Scientist: The target is the T6SS immunity protein Tdi1 C-terminal domain-containing protein from Blastocatellia: MPLDRRLVVSSADLSEVRSALDSWSWLLRDDEWNPLMVSASGDVFLAHESGEIFRLDTGFGNLTRIAGTIAEFETLLENTEQAEDLLLTPVIEELLNSGRSLAPGQCFGFTILPVFREGSYAAANRFPLSALEHVRVTGEIHAQIQGIEDGQQIRLSVVE

The starting nanobody, numbered sequentially along its chain, is: QVQLVESGGGLVQAGGSLRLSCTASGYISRIYQMAWYRQAPGKERELVAAINYLGGPIYADSVKGRFTISRDNTKNTVSLQMDSLKPEDTAVYYCNALGLGRRGGPLQFFWGQGTQVTVSS

A model of the two together, with the target as the first chain:
Amino acid sequence: MPLDRRLVVSSADLSEVRSALDSWSWLLRDDEWNPLMVSASGDVFLAHESGEIFRLDTGFGNLTRIAGTIAEFETLLENTEQAEDLLLTPVIEELLNSGRSLAPGQCFGFTILPVFREGSYAAANRFPLSALEHVRVTGEIHAQIQGIEDGQQIRLSVVE
Amino acid sequence: QVQLVESGGGLVQAGGSLRLSCTASGYISRIYQMAWYRQAPGKERELVAAINYLGGPIYADSVKGRFTISRDNTKNTVSLQMDSLKPEDTAVYYCNALGLGRRGGPLQFFWGQGTQVTVSS
């Protein structure tokens, strides 16, 4: 099944995405990473120098190994159920069906990052915005809160 | 250092309107989101509305269609237009911001002191 183009940020300049990933250097470290695509949900799919494919979850600020090769990754995207999990298809379709749309270079970013108490991945917490700014800003925020365990939501203390 | 200052609270009859405003005094180097919370007596503080740096809003279900959040990035000001007010909206309303303090860090939530909104039947 061909990948629905509405699930991927259109007209994304991958060299600019690589530059935006500077805010994620605390996670990406010294390895060589090549961005492959940015999903409409604001995640970045990356090829590691080893050939493995990872998803950068901009909501919780972590990397997940998705495939051992780019060919395997392409096969995963052709499987409807696996692509839906990787790209959050039900959420994106809910947004599109409600009349929201993405201009070139936009993704459905978060009003409140999912790592925070009132945040979520749900459609109600999504807004069209520049994918480059989304990648850059989420990396900046997550850099400040490094060390958060996967799946936990954070409530920061009231500032004194 | 940094203070968030709310204004616009008061007493209003049911069905009326109020506009709350919140401005940051002092230095905040970067604001990623601003929000309004409220707390009624005996209840937990709850999110009313939030708006991110790029203008994306979210609302609690109980206020959708009645309240509108907006922000003016040039003045570091967030506002909450509250229409069709109900007695159930009676609470202390708190301004909140997520941002970087002096010298680009650390990441903090900043809170105002609160403003009372009372809706009479």

Colleague: All the structures and binding outcomes we discuss are computed predictions, not laboratory measurements.

Scientist: What does p.Ile58Leu do in the binder's CDR2?

Colleague: Ile58 rests against the target's Thr111, Ile112, Ala124 and Asn125. With leucine, computed binding goes up, and this mutant becomes the running best. Leu58 touches the same residues, while binder Pro57 gains a backbone hydrogen bond to target Thr111. Moving the side chain's branch outward may let the neighboring backbone settle closer.

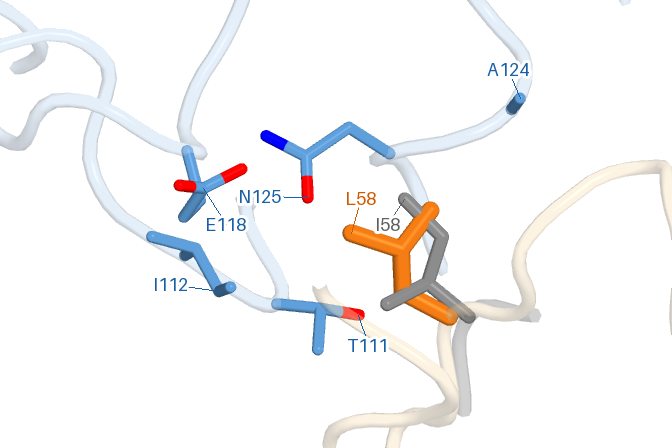
The edit p.Ile58Leu, with the old side chain gray, the new one orange, and target residues including Thr111, Ile112 and Asn125 blue. In every panel, a dashed line is a polar contact in that particular model; some don't hold up in repeat predictions, and the text doesn't count them.

Scientist: In CDR3, Leu107 lies against target Gln144. What about p.Leu107Trp?

Colleague: It is a poorer predicted binder, so leucine stays. Tryptophan spreads across the target's Val137, Glu140, Ile141 and Gln144, but the binder's Tyr53, Pro57 and Leu100 lose contacts. Accommodating the large ring probably shifts the rest of the interface.

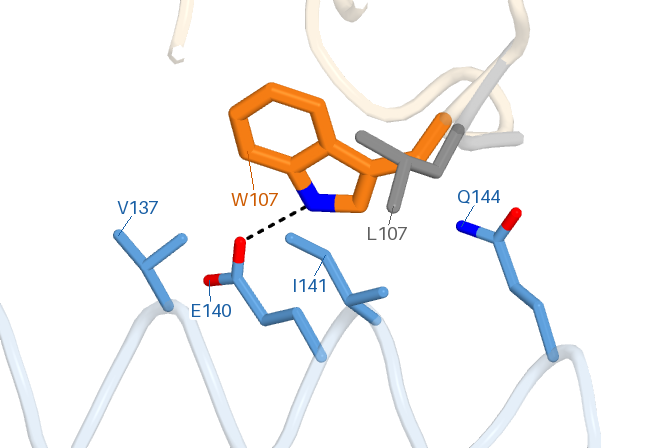
The edit p.Leu107Trp by target Val137, Glu140, Ile141 and Gln144, with the old binder laid onto the new pose.

Scientist: And p.Leu58Gly, at the leucine covering the target patch around Ile112?

Colleague: Computed binding goes down sharply. Glycine only grazes target Thr111, which suggests that the leucine's nonpolar bulk matters here.

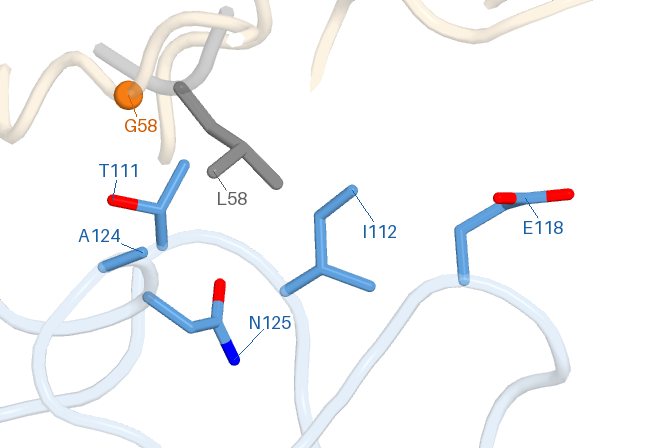
The edit p.Leu58Gly beside target Thr111, Ile112, Ala124 and Asn125.

Scientist: How does p.Leu54Ala/p.Pro106Lys/p.Phe109Asp fare?

Colleague: In CDR2, Leu54 contacts target Phe127 and Leu129. In CDR3, Pro106 brushes target Gln144 and Phe109 meets target Phe116. The combination is favored by the calculation and becomes the running best. Ala54 and Lys106 keep the same partners, while Asp109 lies against target Leu156 and Ser157, hydrogen bonding to the latter's backbone. Binder Trp111 bonds to that backbone too, and binder Leu107 to target Gln144. These bonds may help, but no single edit can take the credit.

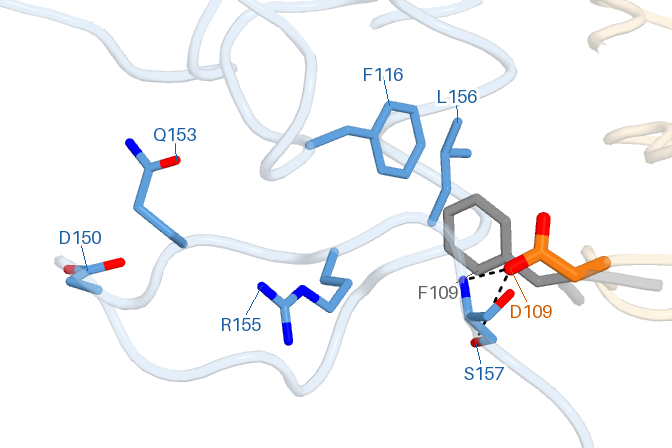
The edit p.Phe109Asp near target Phe116, Leu156 and Ser157.

Scientist: Suppose the leucine on the target's Ile112 patch takes a charge, with p.Leu58Asp?

Colleague: That is computed to be strongly unfavorable. Aspartate keeps only target Thr111, and the distant hydrogen bonds to target Ser157 disappear. A short carboxylate probably pays heavily for shedding water on this partly nonpolar surface.

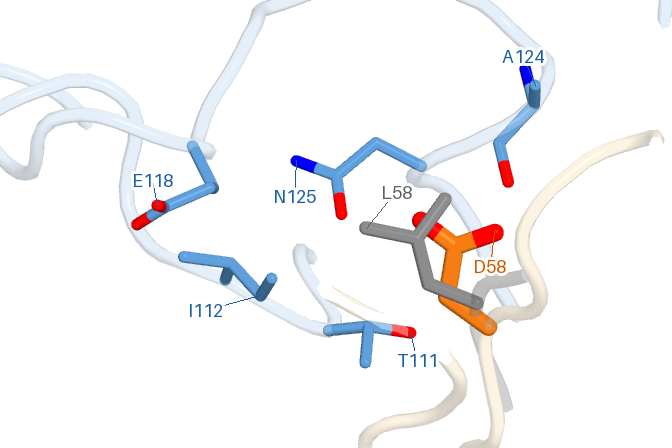
The edit p.Leu58Asp beside target Thr111, Ile112, Glu118 and Asn125.

Scientist: What happens with p.Asn52Tyr/p.Ala54Lys/p.Asp109Leu?

Colleague: Asn52 in CDR2 touches target Thr111 and bonds to the backbone of target Phe110. Ala54 meets target Phe127 and Leu129, and Asp109 holds target Ser157. Computed binding goes down. Tyr52 lies across target Thr111, Phe127 and Leu129, and Lys54 forms a salt bridge with target Glu133, but positions 52 and 109 no longer bond to the target backbone. The new contacts apparently don't repay that loss.

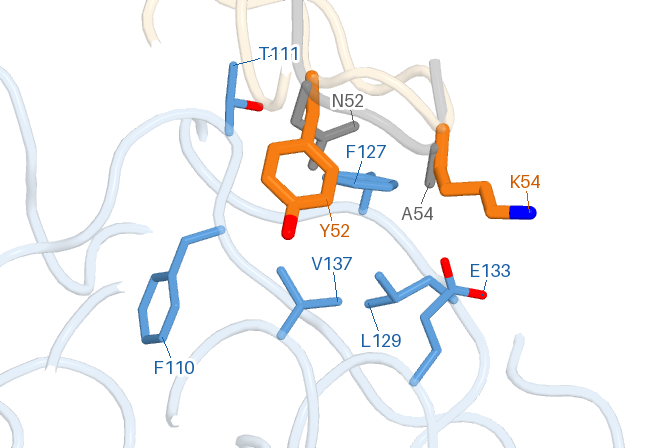
The edits p.Asn52Tyr/p.Ala54Lys near target Phe110, Phe127, Leu129 and Glu133.

Scientist: Take p.Arg103Gly/p.Gly105Thr/p.Gln108Arg in CDR3. Gly105 skims target Gln144, and the others have no lasting partner.

Colleague: Computed binding is about the same, so the running best stands. The backbone of Thr105 bonds to target Gln144, while Gly103 and Arg108 stay free. These side chains seem peripheral.

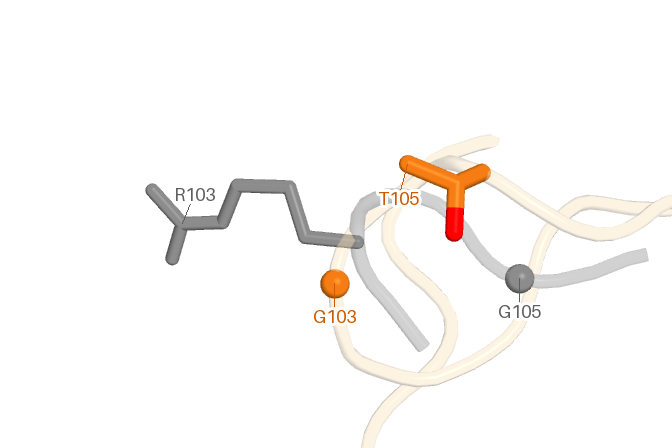
The edits p.Arg103Gly/p.Gly105Thr, with no target residue close enough to draw.

Scientist: What if p.Leu58Asn replaces the leucine on the target's Ile112 patch with a neutral polar group?

Colleague: The calculation disfavors it. Asparagine hydrogen bonds to the target's Asn125 and Ala124 backbone, but stays packed only against Thr111. Those bonds may explain why it suffers less than glycine or aspartate, though they don't seem to replace nonpolar contact.

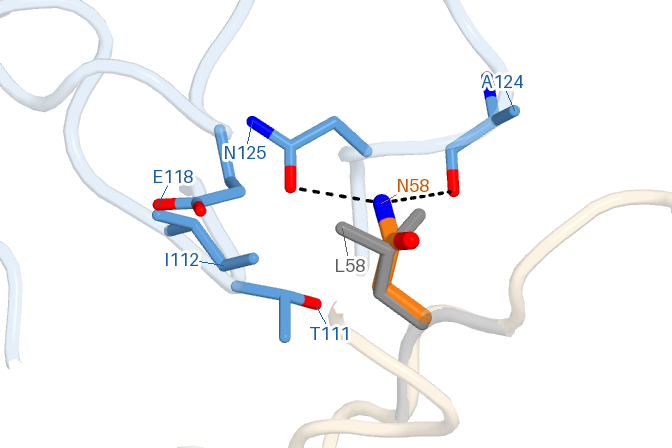
The edit p.Leu58Asn beside target Thr111, Ile112, Ala124 and Asn125.

Scientist: And p.Leu58Ile/p.Arg103Gly/p.Lys106Pro/p.Asp109Phe?

Colleague: Leu58 covers its usual patch, Arg103 is free, Lys106 grazes target Gln144, and Asp109 bonds to target Ser157. Computed binding hardly changes, and the edits aren't kept. Ile58 covers most of the patch, and Phe109 returns to target Phe116 as the Ser157 bonds vanish. Those bonds therefore look replaceable, and the retained Ala54 may have contributed to the earlier gain.

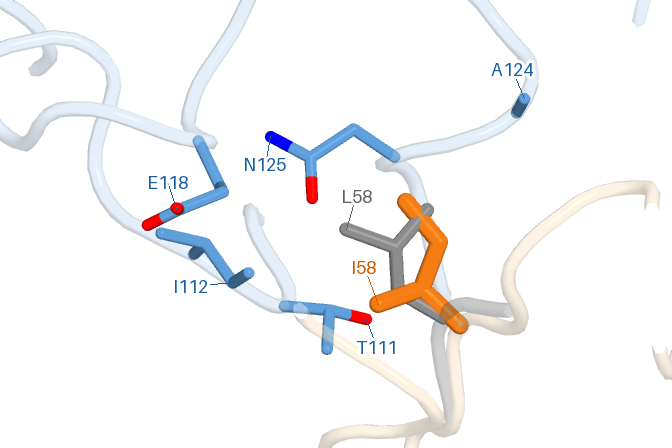
The edit p.Leu58Ile beside target Thr111, Ile112, Ala124 and Asn125.

Scientist: In CDR1, Tyr32 sits on target Val137 and Ile141 and hydrogen bonds to target Glu140. What does p.Tyr32Lys do?

Colleague: It gives a poorer predicted binder. Lysine still touches Ile141 and forms a salt bridge with Glu140, but it leaves Val137, and binder Arg30 loses its own bridge to Glu140. The mutant seems merely to swap charge partners while giving up the ring's cover of this helix.

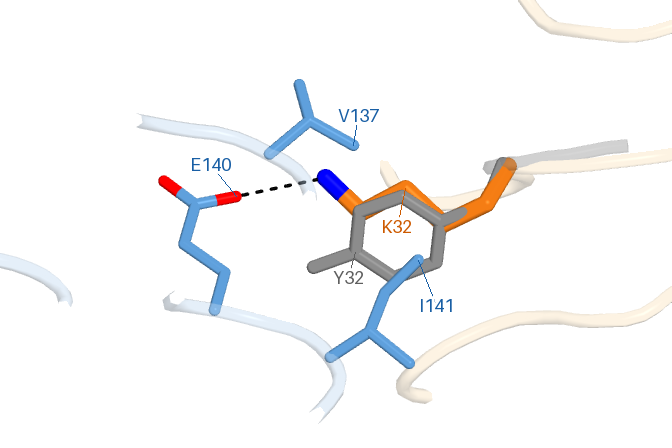
The edit p.Tyr32Lys against target Val137, Glu140 and Ile141.

Scientist: How about p.Gln33Glu/p.Gly55Arg/p.Gly105Thr/p.Lys106Arg, spanning all three loops?

Colleague: The old residues touch lightly: Gln33 at target Thr111, Ile112 and Leu156, Gly55 at target Phe127, and the others at target Gln144. Computed binding drops steeply. The nanobody adopts a different pose, with Arg55 on target Gln146, Thr105 on target Tyr121, and Arg106 bonding to the target backbone at Arg117 and Gly119. The original fit is presumably disrupted, though by which edit is unclear.

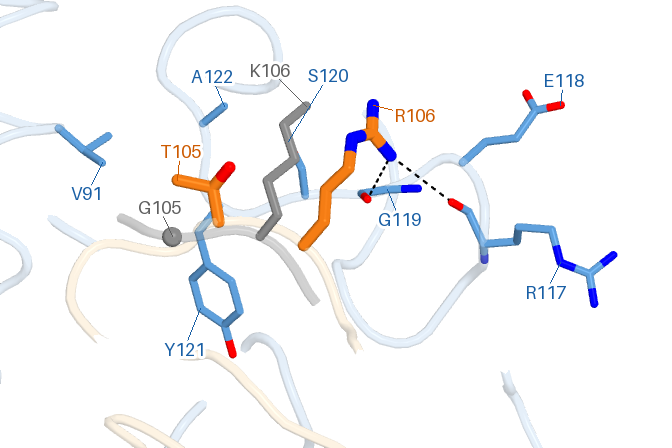
The edits p.Gly105Thr/p.Lys106Arg near target Arg117, Gly119 and Tyr121, with the old binder laid onto the new pose.

Scientist: What comes of p.Ala54Leu/p.Gly105Tyr/p.Asp109Tyr?

Colleague: Ala54 contacts target Phe127 and Leu129, Gly105 skims target Gln144, and Asp109 meets target Leu156 and Ser157. This mutant is computed to be unfavorable. Leu54 keeps only Leu129, Tyr109 keeps only Leu156, and Tyr105 finds no stable partner. Binder Leu107 also loses its bond to Gln144, so the added bulk may loosen the fit.

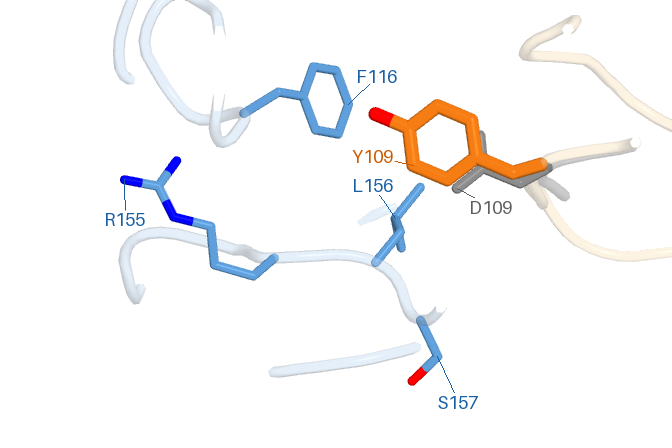
The edit p.Asp109Tyr near target Phe116, Leu156 and Ser157.

Scientist: And p.Gln33Val/p.Gly55Trp/p.Lys106Ser/p.Leu107Asn? Leu107 both touches and bonds to target Gln144, while the others make glancing contacts.

Colleague: It is a far poorer predicted binder. Val33 reaches target Ile112, but Trp55, Ser106 and Asn107 hold nothing steadily, and binder Tyr32 moves from target Val137 and Glu140 toward Phe116. Losing that grip on the helix is a plausible cause.

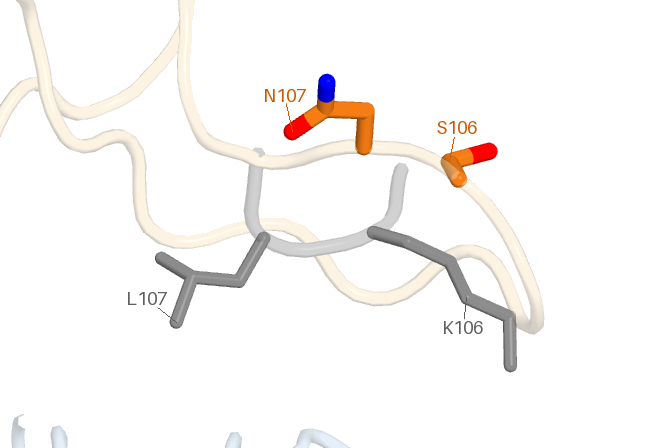
The edits p.Lys106Ser/p.Leu107Asn, with the old binder laid onto the new pose and no target residue close enough to draw.

Scientist: Gly56 in CDR2 bonds through its backbone to target Thr111. What about p.Gly56Thr?

Colleague: The calculation strongly disfavors it. Threonine also bonds to Thr111 and touches target Phe127, which binder Ala54 releases. That small exchange hardly explains so large a drop. Perhaps the loop needs a backbone shape that glycine adopts more easily.

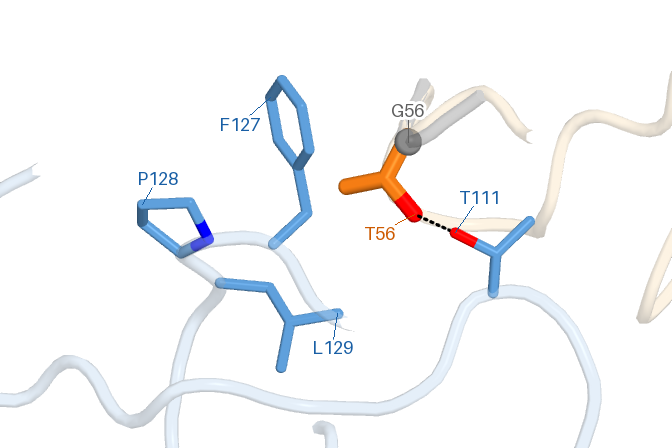
The edit p.Gly56Thr near target Thr111, Phe127 and Leu129.

Scientist: How does p.Gln33Ile/p.Pro57Thr/p.Arg103Gly/p.Asp109Arg compare?

Colleague: Gln33 brushes the target around Ile112, Pro57 contacts target Thr111 and Phe127, Arg103 is free, and Asp109 bonds to target Ser157. Computed binding goes up, making this the running best. Ile33 settles on Ile112, Thr57 keeps the backbone bond to Thr111, Gly103 stays free, and Arg109 bonds to the target backbone at Ser157 and Val158. Binder Asn52 gains a bond to Thr111, while binder Gly56 and Trp111 lose hydrogen bonds. Added nonpolar contact and arginine's reach could both help, but neither is tested alone.

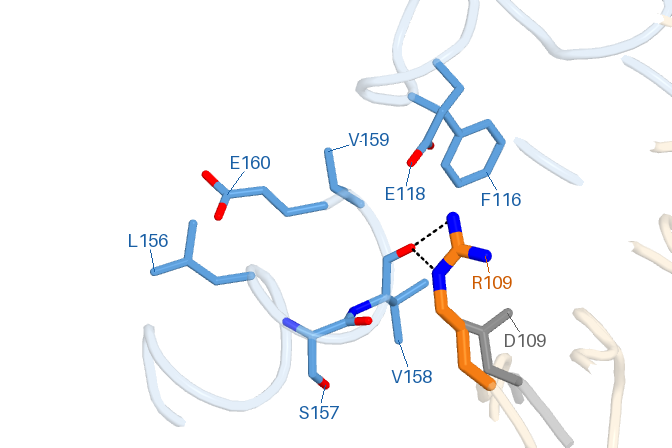
The edit p.Asp109Arg near target Leu156, Ser157, Val158 and Val159.

Scientist: From there, what does p.Ala50Gly/p.Thr57Tyr/p.Leu100Tyr/p.Gln108Arg do?

Colleague: In CDR2, Ala50 rests on target Ile112 and Thr57 bonds to target Thr111. In CDR3, Leu100 meets target Gln144 and Gln108 grazes target Val158. The set is computed to be highly unfavorable. Both tyrosines preserve the old contacts and Arg108 remains marginal, but Gly50 loses Ile112. A gap there may be costly, though the other edits could share the blame.

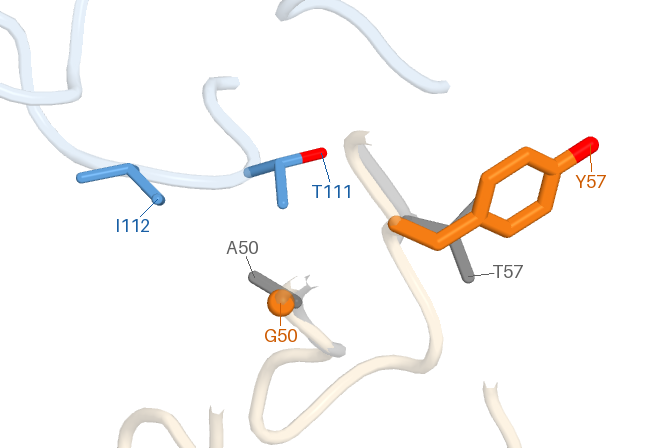
The edits p.Ala50Gly/p.Thr57Tyr beside target Thr111 and Ile112.

Scientist: What about p.Thr57Gln alone, where threonine's backbone bonds to target Thr111?

Colleague: Computed binding stays about level, and threonine is kept. Glutamine makes the same bond, which probably asks little of the side chain.

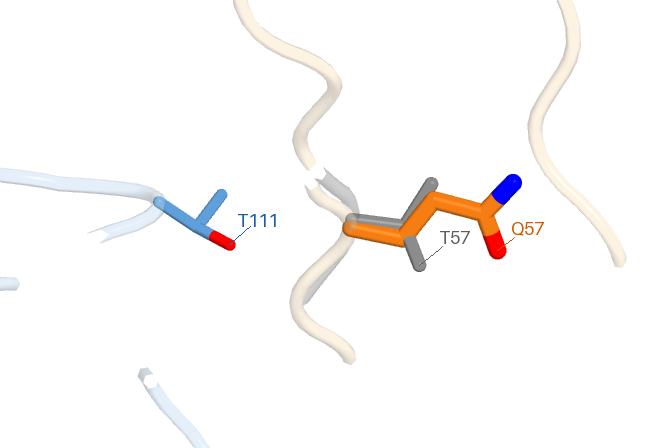
The edit p.Thr57Gln beside target Thr111.

Scientist: And a nonpolar residue at that same contact, p.Thr57Ile?

Colleague: The calculation shows no real preference, so threonine remains. The backbone bond to target Thr111 persists, again suggesting a tolerant position.

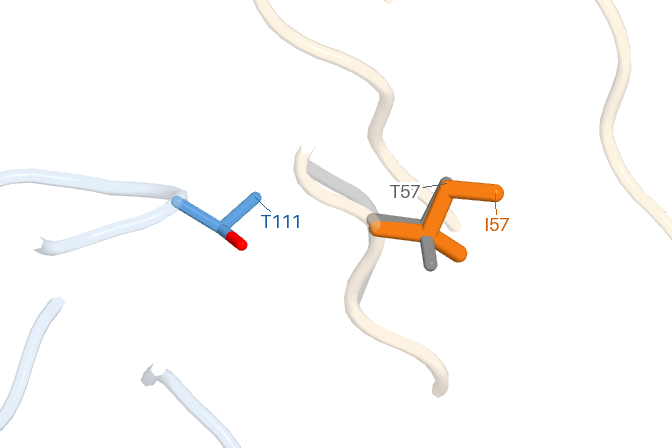
The edit p.Thr57Ile beside target Thr111.

Scientist: Which design comes out best overall?

Colleague: The one carrying p.Gln33Ile/p.Leu54Ala/p.Pro57Thr/p.Ile58Leu/p.Arg103Gly/p.Pro106Lys/p.Phe109Arg. It is a far better predicted binder than the start, with a confidently modelled interface: QVQLVESGGGLVQAGGSLRLSCTASGYISRIYIMAWYRQAPGKERELVAAINYAGGTLYADSVKGRFTISRDNTKNTVSLQMDSLKPEDTAVYYCNALGLGRGGGKLQRFWGQGTQVTVSS

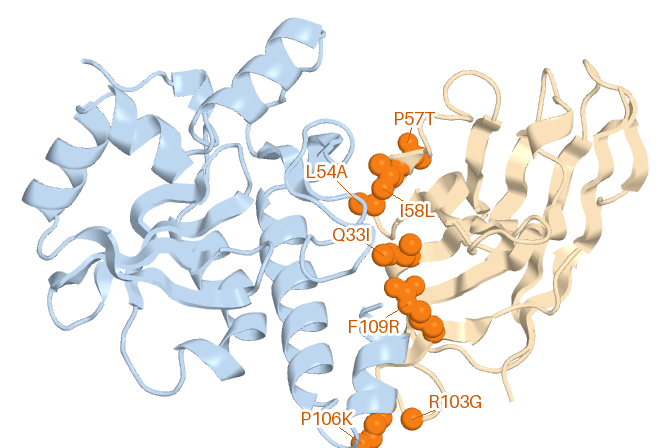
The whole final complex, with the target pale blue, the binder pale orange, and side chains that differ from the start as orange spheres.

Scientist: So what does this target want from a binder?

Colleague: The predictions favor nonpolar cover around target Thr111 and Ile112. The clearest evidence is at binder position 58, where leucine does best and isoleucine is workable. Binder Ile33 and Ala50 add to that cover, and Asn52 bonds to the nearby target backbone. Their value, like that of the small Ala54 on target Phe127, is inferred only from combined edits. Binder position 57 works through its backbone and accepts varied side chains.

On the target helix, the predictions favor the binder's aromatic Tyr32, with Arg30 paired to target Glu140 and the moderately sized Leu107 joining Leu100 at target Gln144. Binder Arg109 reaches the target backbone at Ser157 and Val158, though other residues serve at that position. Binder Tyr37 and Leu47 on target Glu118, and Leu98 on target Phe116, also line the interface but are never varied.

The predictions disfavor glycine, aspartate or asparagine at binder position 58, threonine in place of Gly56, lysine at 32 and tryptophan at 107. A new hydrogen bond or salt bridge is no guarantee of better computed binding when existing packing is given up for it.